Changes to a nanobody designed against a TipAS antibiotic-recognition domain protein

The target was a TipAS antibiotic-recognition domain-containing protein from Gemmatimonadota.

Its sequence, possibly one domain of the protein: MSRQRTRGPAAPATPSAFDQARDELFQHVISCGVIGSEPEHQQEWFDETMKYFAERYHELGSRQLAELRVLGERFAAPTKRPEPATA

The starting nanobody, numbered sequentially rather than by an antibody scheme: QVQLQESGGGLVQAGGSLRLSCVASGRVSSSLPSVWFRQAPGKERKFVAAILPSIINYAESVKGRFTISRDNAKNTVHLQMNSLKPEDTAVYYCHSFDIEYMEEYWGKGTQVTVSS

This is the structural model for those sequences.
Amino acid sequence: MSRQRTRGPAAPATPSAFDQARDELFQHVISCGVIGSEPEHQQEWFDETMKYFAERYHELGSRQLAELRVLGERFAAPTKRPEPATA
Amino acid sequence: QVQLQESGGGLVQAGGSLRLSCVASGRVSSSLPSVWFRQAPGKERKFVAAILPSIINYAESVKGRFTISRDNAKNTVHLQMNSLKPEDTAVYYCHSFDIEYMEEYWGKGTQVTVSS
Repeated sequence: MSRQRTRGPAAPATPSAFDQARDELFQHVISCGVIGSEPEHQQEWFDETMKYFAERYHELGSRQLAELRVLGERFAAPTKRPEPATA
Repeated sequence: QVQLQESGGGLVQAGGSLRLSCVASGRVSSSLPSVWFRQAPGKERKFVAAILPSIINYAESVKGRFTISRDNAKNTVHLQMNSLKPEDTAVYYCHSFDIEYMEEYWGKGTQVTVSS
């Protein structure tokens, strides 16, 4: 059940740990139905989820994890365009 | 700056197919994460499909029927919708997120109507 460490010194053209974490976070945001959910629910979800990502991606420092969270939150709450439709 | 424009919507009978396109204009990164959402009348906006640099993902309700793809040369994302059902009726929105500038972009939506 343990996840195999994937990094070998000979691996060419691999995405960075940050890139992998970003893609995985976006995938979780999608699959867990977070997009468009209540803001309070999103905050709770990200609080828990970022703890999981901190454990999973040891290579990422606190600044990278904070940046990752901002990316995820922006991805999950794409409603900053409140322009009204024409009547 | 960046403008997204959807096309390809319309009215189709159940079982039919449509192909949506989302064209980005303006200055865009070549590998923007792109997502299709849909919103039925009186309902919340829901995820449909996403294309990321290394991952493609679909909502369970469309898996096996819809295919997302990207043409980087044309800055265009496509959604091929097959075996359409009345419950697929919605306005479909294209969304992109520019990681470099931390900005989101939306299209104005395209109506898809599937008659029984």

However plausible they look, the structures and binding effects that follow were all computed, not measured.

The first trial changed E to Y at position 104, in the binder's CDR3 loop. It was expected to make little difference to binding. The glutamate had rested against the target's P78, and the tyrosine kept that contact while also reaching A77. The pose shifted, bringing the binder's F97 against the target's F75, but the added contact yielded no clear benefit. The starting nanobody remained the best design so far.

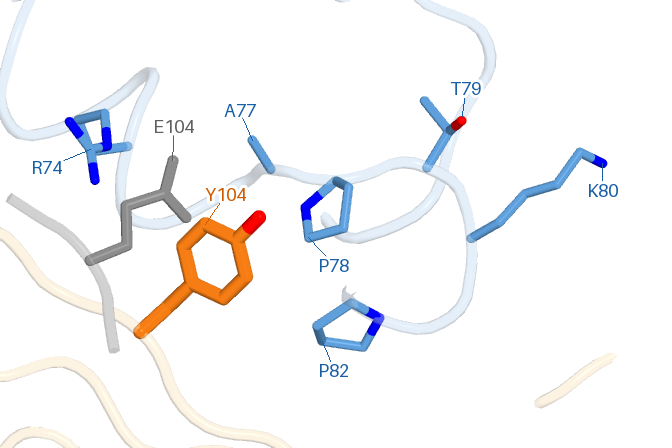
E to Y at position 104, with the old side chain in gray, the new one in orange and target residues, including R74, A77 and P78, in blue. These views use one predicted model apiece and draw its polar contacts as dashes; only those that persist from model to model count as bonds in the text.

The second trial changed L to K at position 52, in CDR2, and was expected neither to help nor to hurt. The leucine had lain against the target's D23 and F26. The lysine formed a salt bridge with D23 and touched F26 and I30, but the nanobody moved, and its S54 and I55 lost their own contacts with D23. Gains and losses may have cancelled, and the leucine stayed.

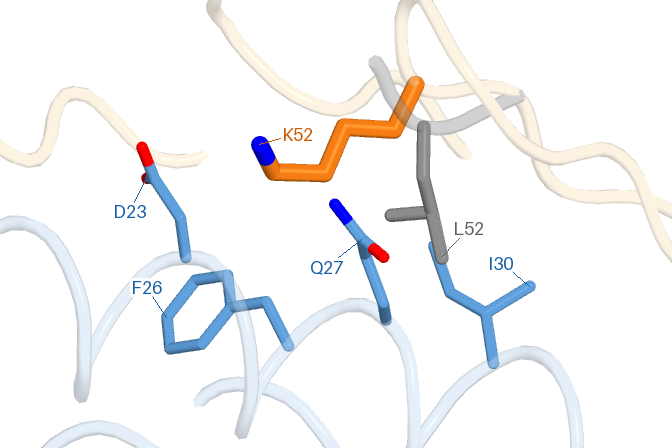
L to K at position 52 near the target's D23, F26 and I30, with the old binder laid onto the new pose.

Also in CDR2, the third trial changed I to V at position 55. This change was expected to help, and it was carried forward. The isoleucine had touched the target's D23 and Q27, while the valine touched only Q27. As the pose shifted, the binder's S54 lost its hydrogen bond to D23, but its A50 and N57 came against the target's I30. A shorter side chain may have let the loop settle closer to that part of the helix.

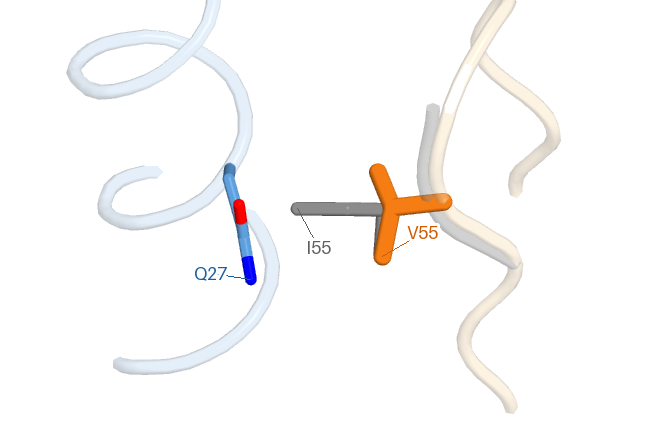
I to V at position 55 beside the target's Q27, with the old binder laid onto the new pose.

The fourth trial changed F to E at position 97, in CDR3. It was expected to hurt and was dropped. The phenylalanine had sat among the target's F26, L71 and R74. With glutamate, the nanobody could not be placed reliably, so its new contacts were unknown. Replacing a ring with a charge in largely hydrophobic surroundings was a plausible cost.

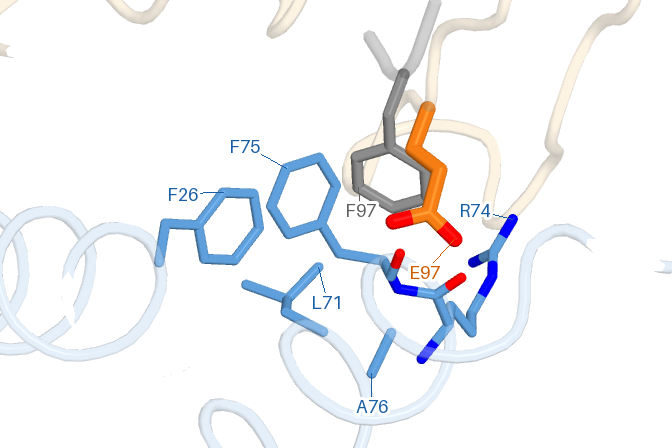
F to E at position 97 near the target's F26, L71, R74 and F75, with the variant laid onto the earlier design's pose.

In CDR1, the fifth trial changed P to A at position 33, with no appreciable effect expected on binding. The proline had touched the target's F26, and the alanine touched both F26 and F75. Meanwhile the pose moved, taking the binder's F37 off the target's P78, and the binder's A50 and N57 off the target's I30. It looked like an even trade, and the change was not kept.

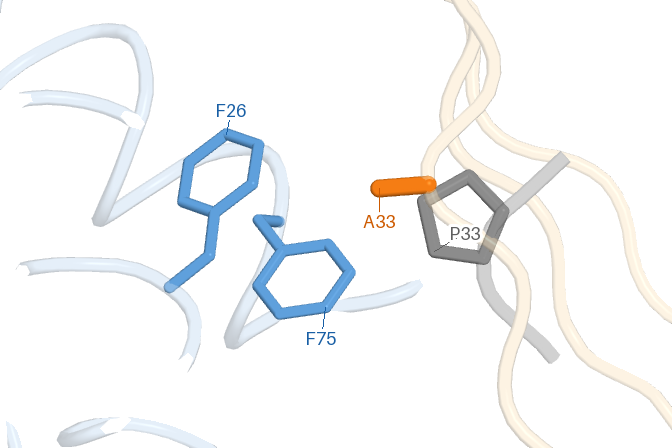
P to A at position 33, with the target's F26 and F75.

The sixth trial combined N to S at position 57, in CDR2, with E to F at position 104, in CDR3. Together they were expected to hurt, and neither was retained. The asparagine had leaned on the target's I30, while the glutamate had only grazed R74 and P78. The variant had no dependable pose, and the damage could not be assigned to either change alone.

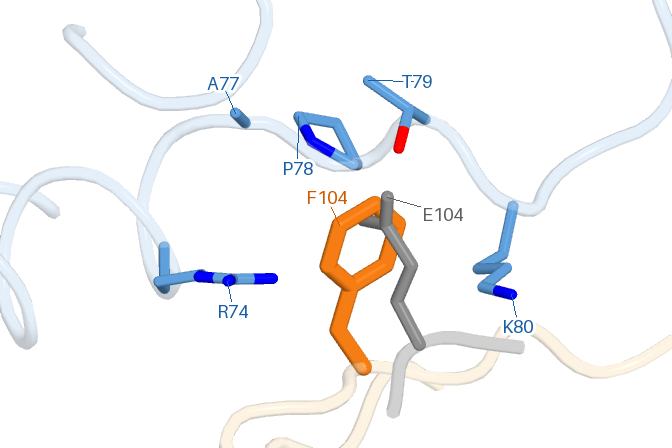
E to F at position 104, with the target's R74, A77, P78 and K80.

The seventh trial changed F to D at position 97. Binding was expected to stay about level, so the phenylalanine remained. The aspartate gave up the ring's contact with the target's F26, still touched L71, and formed a salt bridge with R74. In a shifted pose, the binder's F37 and F47 also met the target's F75. These gains may have offset the lost ring, although the contacts did not explain why the similar glutamate had fared worse.

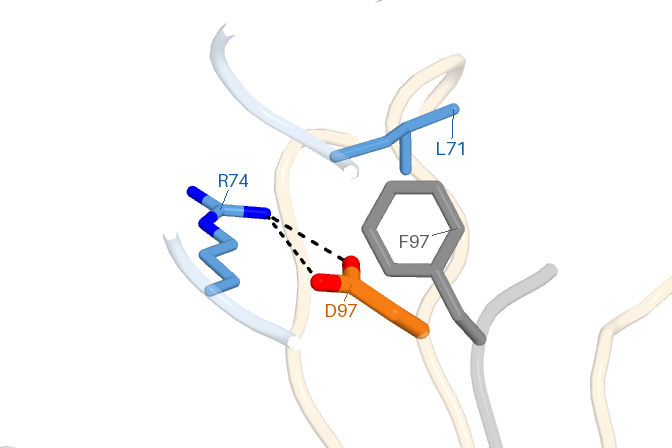
F to D at position 97 near the target's L71 and R74, with the old binder laid onto the new pose.

The eighth trial paired V to I at position 35, in CDR1, with A to P at position 50, in CDR2. This pair was expected to hurt badly and was discarded. The valine had touched the target's F75 and the alanine its I30, and no trustworthy pose emerged once they were replaced. Isoleucine might have crowded the interface, or proline might have distorted the binder's backbone, but the trial could not separate those possibilities.

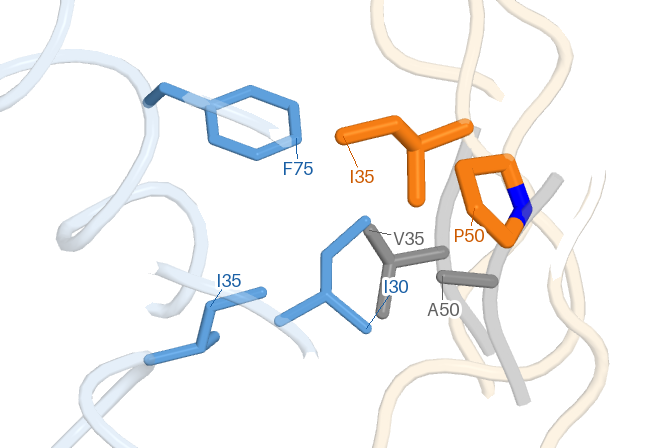
V to I at position 35 and A to P at position 50 of the binder, with the target's I30, I35 and F75.

In the ninth trial, V to T at position 55 came with M to Y at position 102, in CDR3. The combination was expected to hurt. The valine had touched the target's Q27, while the methionine had lain against L71 and made a backbone hydrogen bond to R74. The new pose was too uncertain to interpret. Either added polarity at 55 or added bulk at 102 could have been responsible, and both changes were set aside.

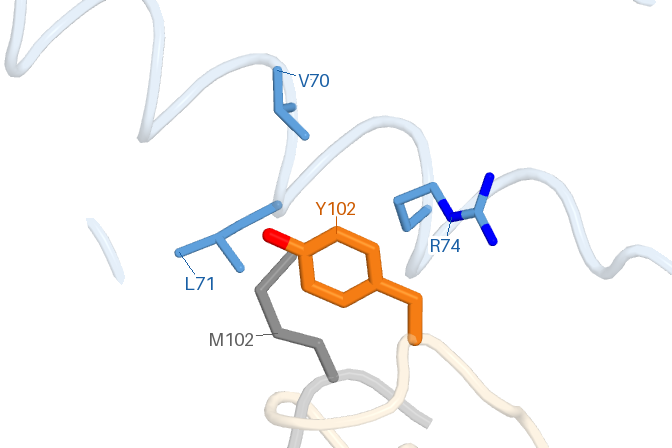
M to Y at position 102, with the target's V70, L71 and R74.

The tenth trial changed H to L at position 95 and M to Q at position 102, both in CDR3. These changes were also expected to hurt and went no further. They removed the histidine ring that had rested on the target's P78 and put a polar amide in place of the methionine beside its L71. Either could have weakened the predicted packing, but without a reliable pose that remained a guess.

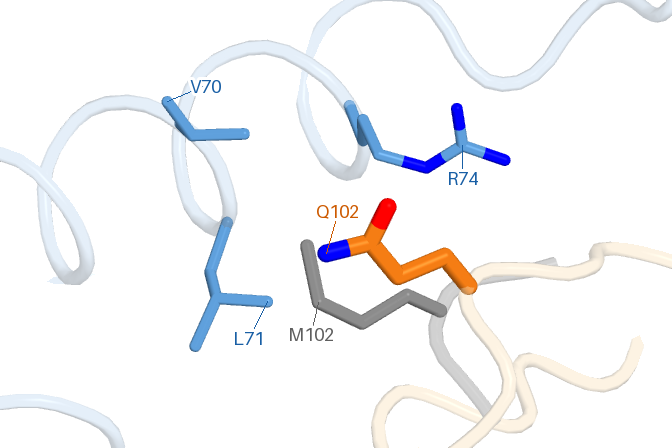
M to Q at position 102, with the target's V70, L71 and R74.

The eleventh trial changed L to Y at position 52. It was expected to help greatly, and the variant became the best design so far. By this stage the leucine had been touching the target's F26, Q27 and I30. The tyrosine lay against F26 and D23 and hydrogen-bonded to D23. Elsewhere, the binder's V35 met the target's I35, the binder's P53 met Q27, and the binder's N57 bonded to the backbone of the target's S31. Lysine had also reached D23, in the starting design, without benefit, so the advantage probably lay in combining an aromatic ring with a hydrogen-bonding tip.

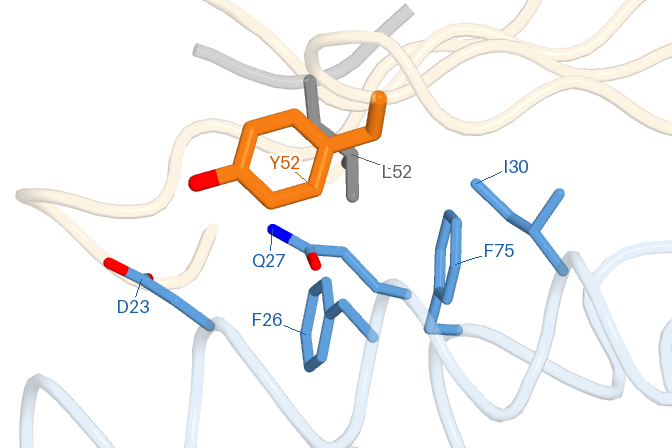
L to Y at position 52, with the target's D23, F26, Q27 and I30.

The twelfth trial changed V to F at position 55, which was expected to hurt. The valine now nestled against the target's Q27, I30 and S31, whereas the larger phenylalanine reached only Q27. Together with the earlier gain from shortening isoleucine, this suggested a site suited to a compact side chain. The valine stayed.

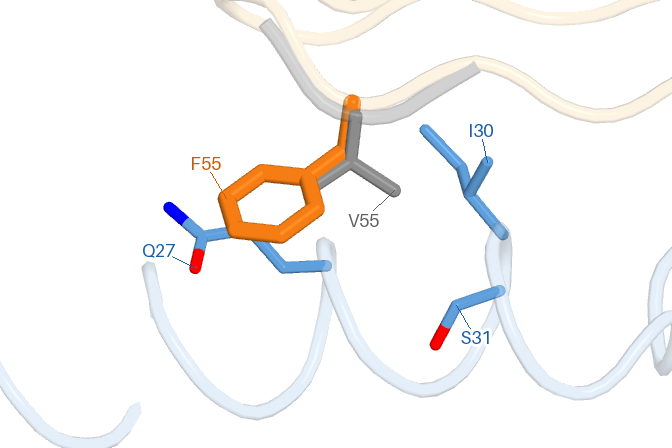
V to F at position 55, with the target's Q27, I30 and S31.

The thirteenth trial changed P to R at position 53, in CDR2. The arginine was expected to help and was kept. It preserved the proline's contact with the target's Q27 and added a salt bridge to D23. The binder's R45 also gained a hydrogen bond to the backbone of the target's P78, while the binder's M102 lost its backbone bond to R74. The likeliest explanation was that D23 now had a positive partner without giving up the tyrosine.

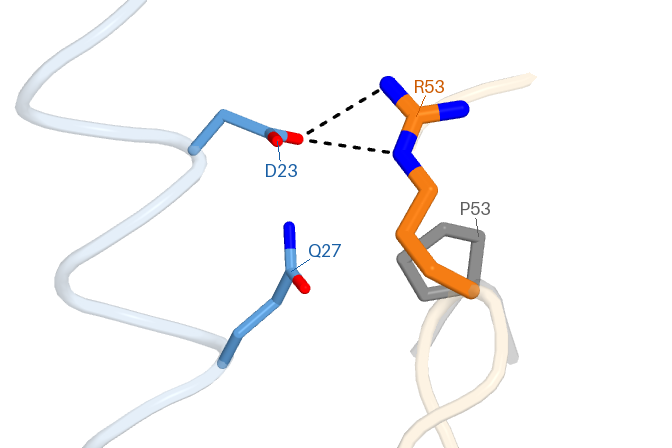
P to R at position 53, with the target's D23 and Q27.

Nearby in CDR2, the fourteenth trial changed I to F at position 51. Expected to hurt, this change was left behind. Both side chains only brushed the target's I30. The binder's Y52 actually gained contact with I30, and its M102 recovered the backbone bond to the target's R74, so the contacts did not account for the decline.

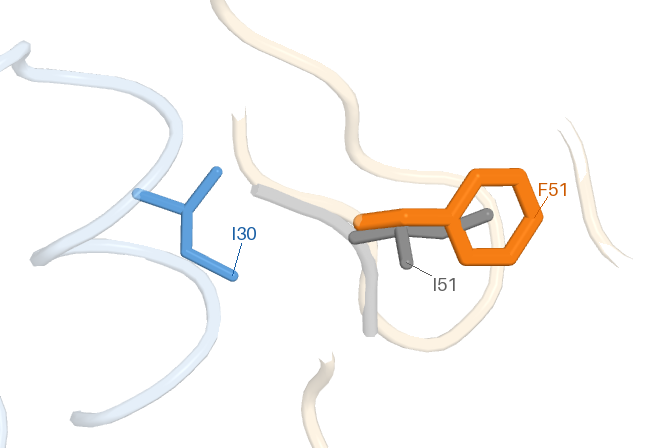
I to F at position 51, with the target's I30.

The fifteenth trial changed N to G at position 57, and losing the side chain was expected to hurt. The asparagine had pressed against the target's I30 and hydrogen-bonded to the backbone of I30 and S31. Glycine left only a faint contact with I30. The amide apparently anchored CDR2 near the end of the target's helix, and the asparagine was retained.

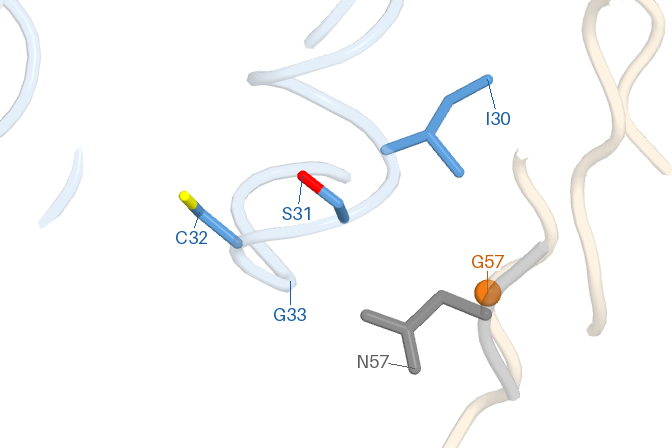
N to G at position 57, with the target's I30, S31, C32 and G33.

The sixteenth trial combined V to T at position 28, in CDR1, with M to A at position 102. The pair was expected to help, and both entered the best design so far. Position 28 had no lasting contact with the target before or after. At 102, the methionine's contact with the target's L71 gave way to a backbone hydrogen bond with R74. A smaller residue may have eased that approach, but neither change was tried alone, so neither could take the credit.

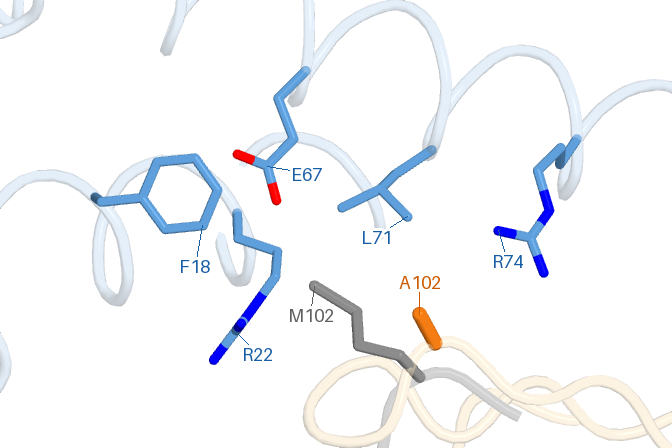
M to A at position 102, with the target's R22, L71 and R74.

The seventeenth trial changed F to S at position 97. It was expected to hurt, and the phenylalanine was kept. The ring had been surrounded by the target's F26, L71, R74 and F75, of which serine touched only F75. The binder's Y93 also left the target's P82, and the binder's I99 lost a backbone hydrogen bond to the target's R22. Unlike aspartate earlier, serine offered no salt bridge that might have compensated.

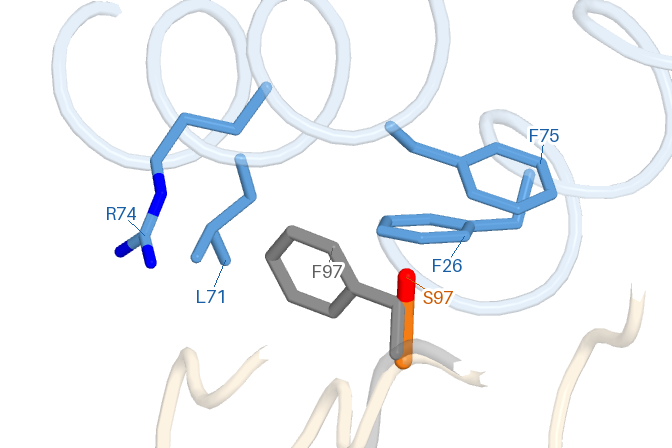
F to S at position 97, with the target's F26, L71, R74 and F75.

The best design overall came from the sixteenth trial. It carried V to T at position 28, L to Y at position 52, P to R at position 53, I to V at position 55 and M to A at position 102. Relative to the start, these changes together were expected to help a great deal, and the interface was predicted with confidence.

Its sequence: QVQLQESGGGLVQAGGSLRLSCVASGRTSSSLPSVWFRQAPGKERKFVAAIYRSVINYAESVKGRFTISRDNAKNTVHLQMNSLKPEDTAVYYCHSFDIEYAEEYWGKGTQVTVSS

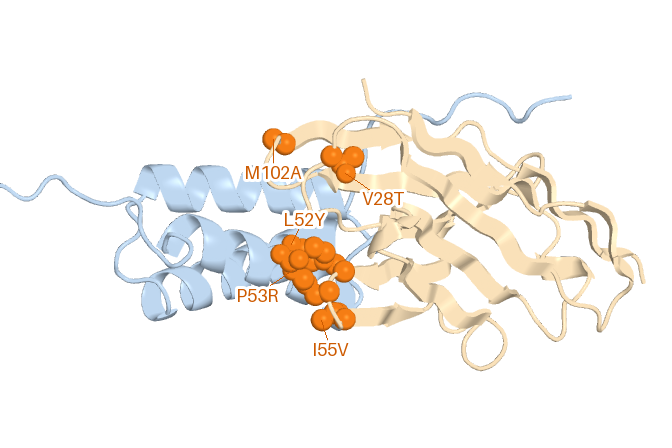
The whole final complex, with the target in pale blue, the binder in pale orange and the side chains that differ from the start as orange spheres.

So what did this target want from a binder? Along its helix from D23 to S31, the predictions favored a CDR2 with a hydrogen-bonding aromatic at 52, a positive charge at 53, a compact hydrophobic side chain at 55 and an amide at 57 to reach the target's backbone. Against the target's F26, L71, R74 and F75, they favored phenylalanine at binder position 97, though aspartate was tolerated in an earlier design. Alanine at 102 was favored in company with threonine at 28. The binder's V35, F37, R45, F47, Y93, H95 and W106, all present from the start, covered the target's loops at I35 and from P78 to P82.

The predictions argued against phenylalanine at binder positions 51 or 55, glycine at 57, and serine or glutamate at 97. They also disfavored the pairs that put serine at 57 or tyrosine or glutamine at 102, and most strongly the pairing of isoleucine at 35 with proline at 50.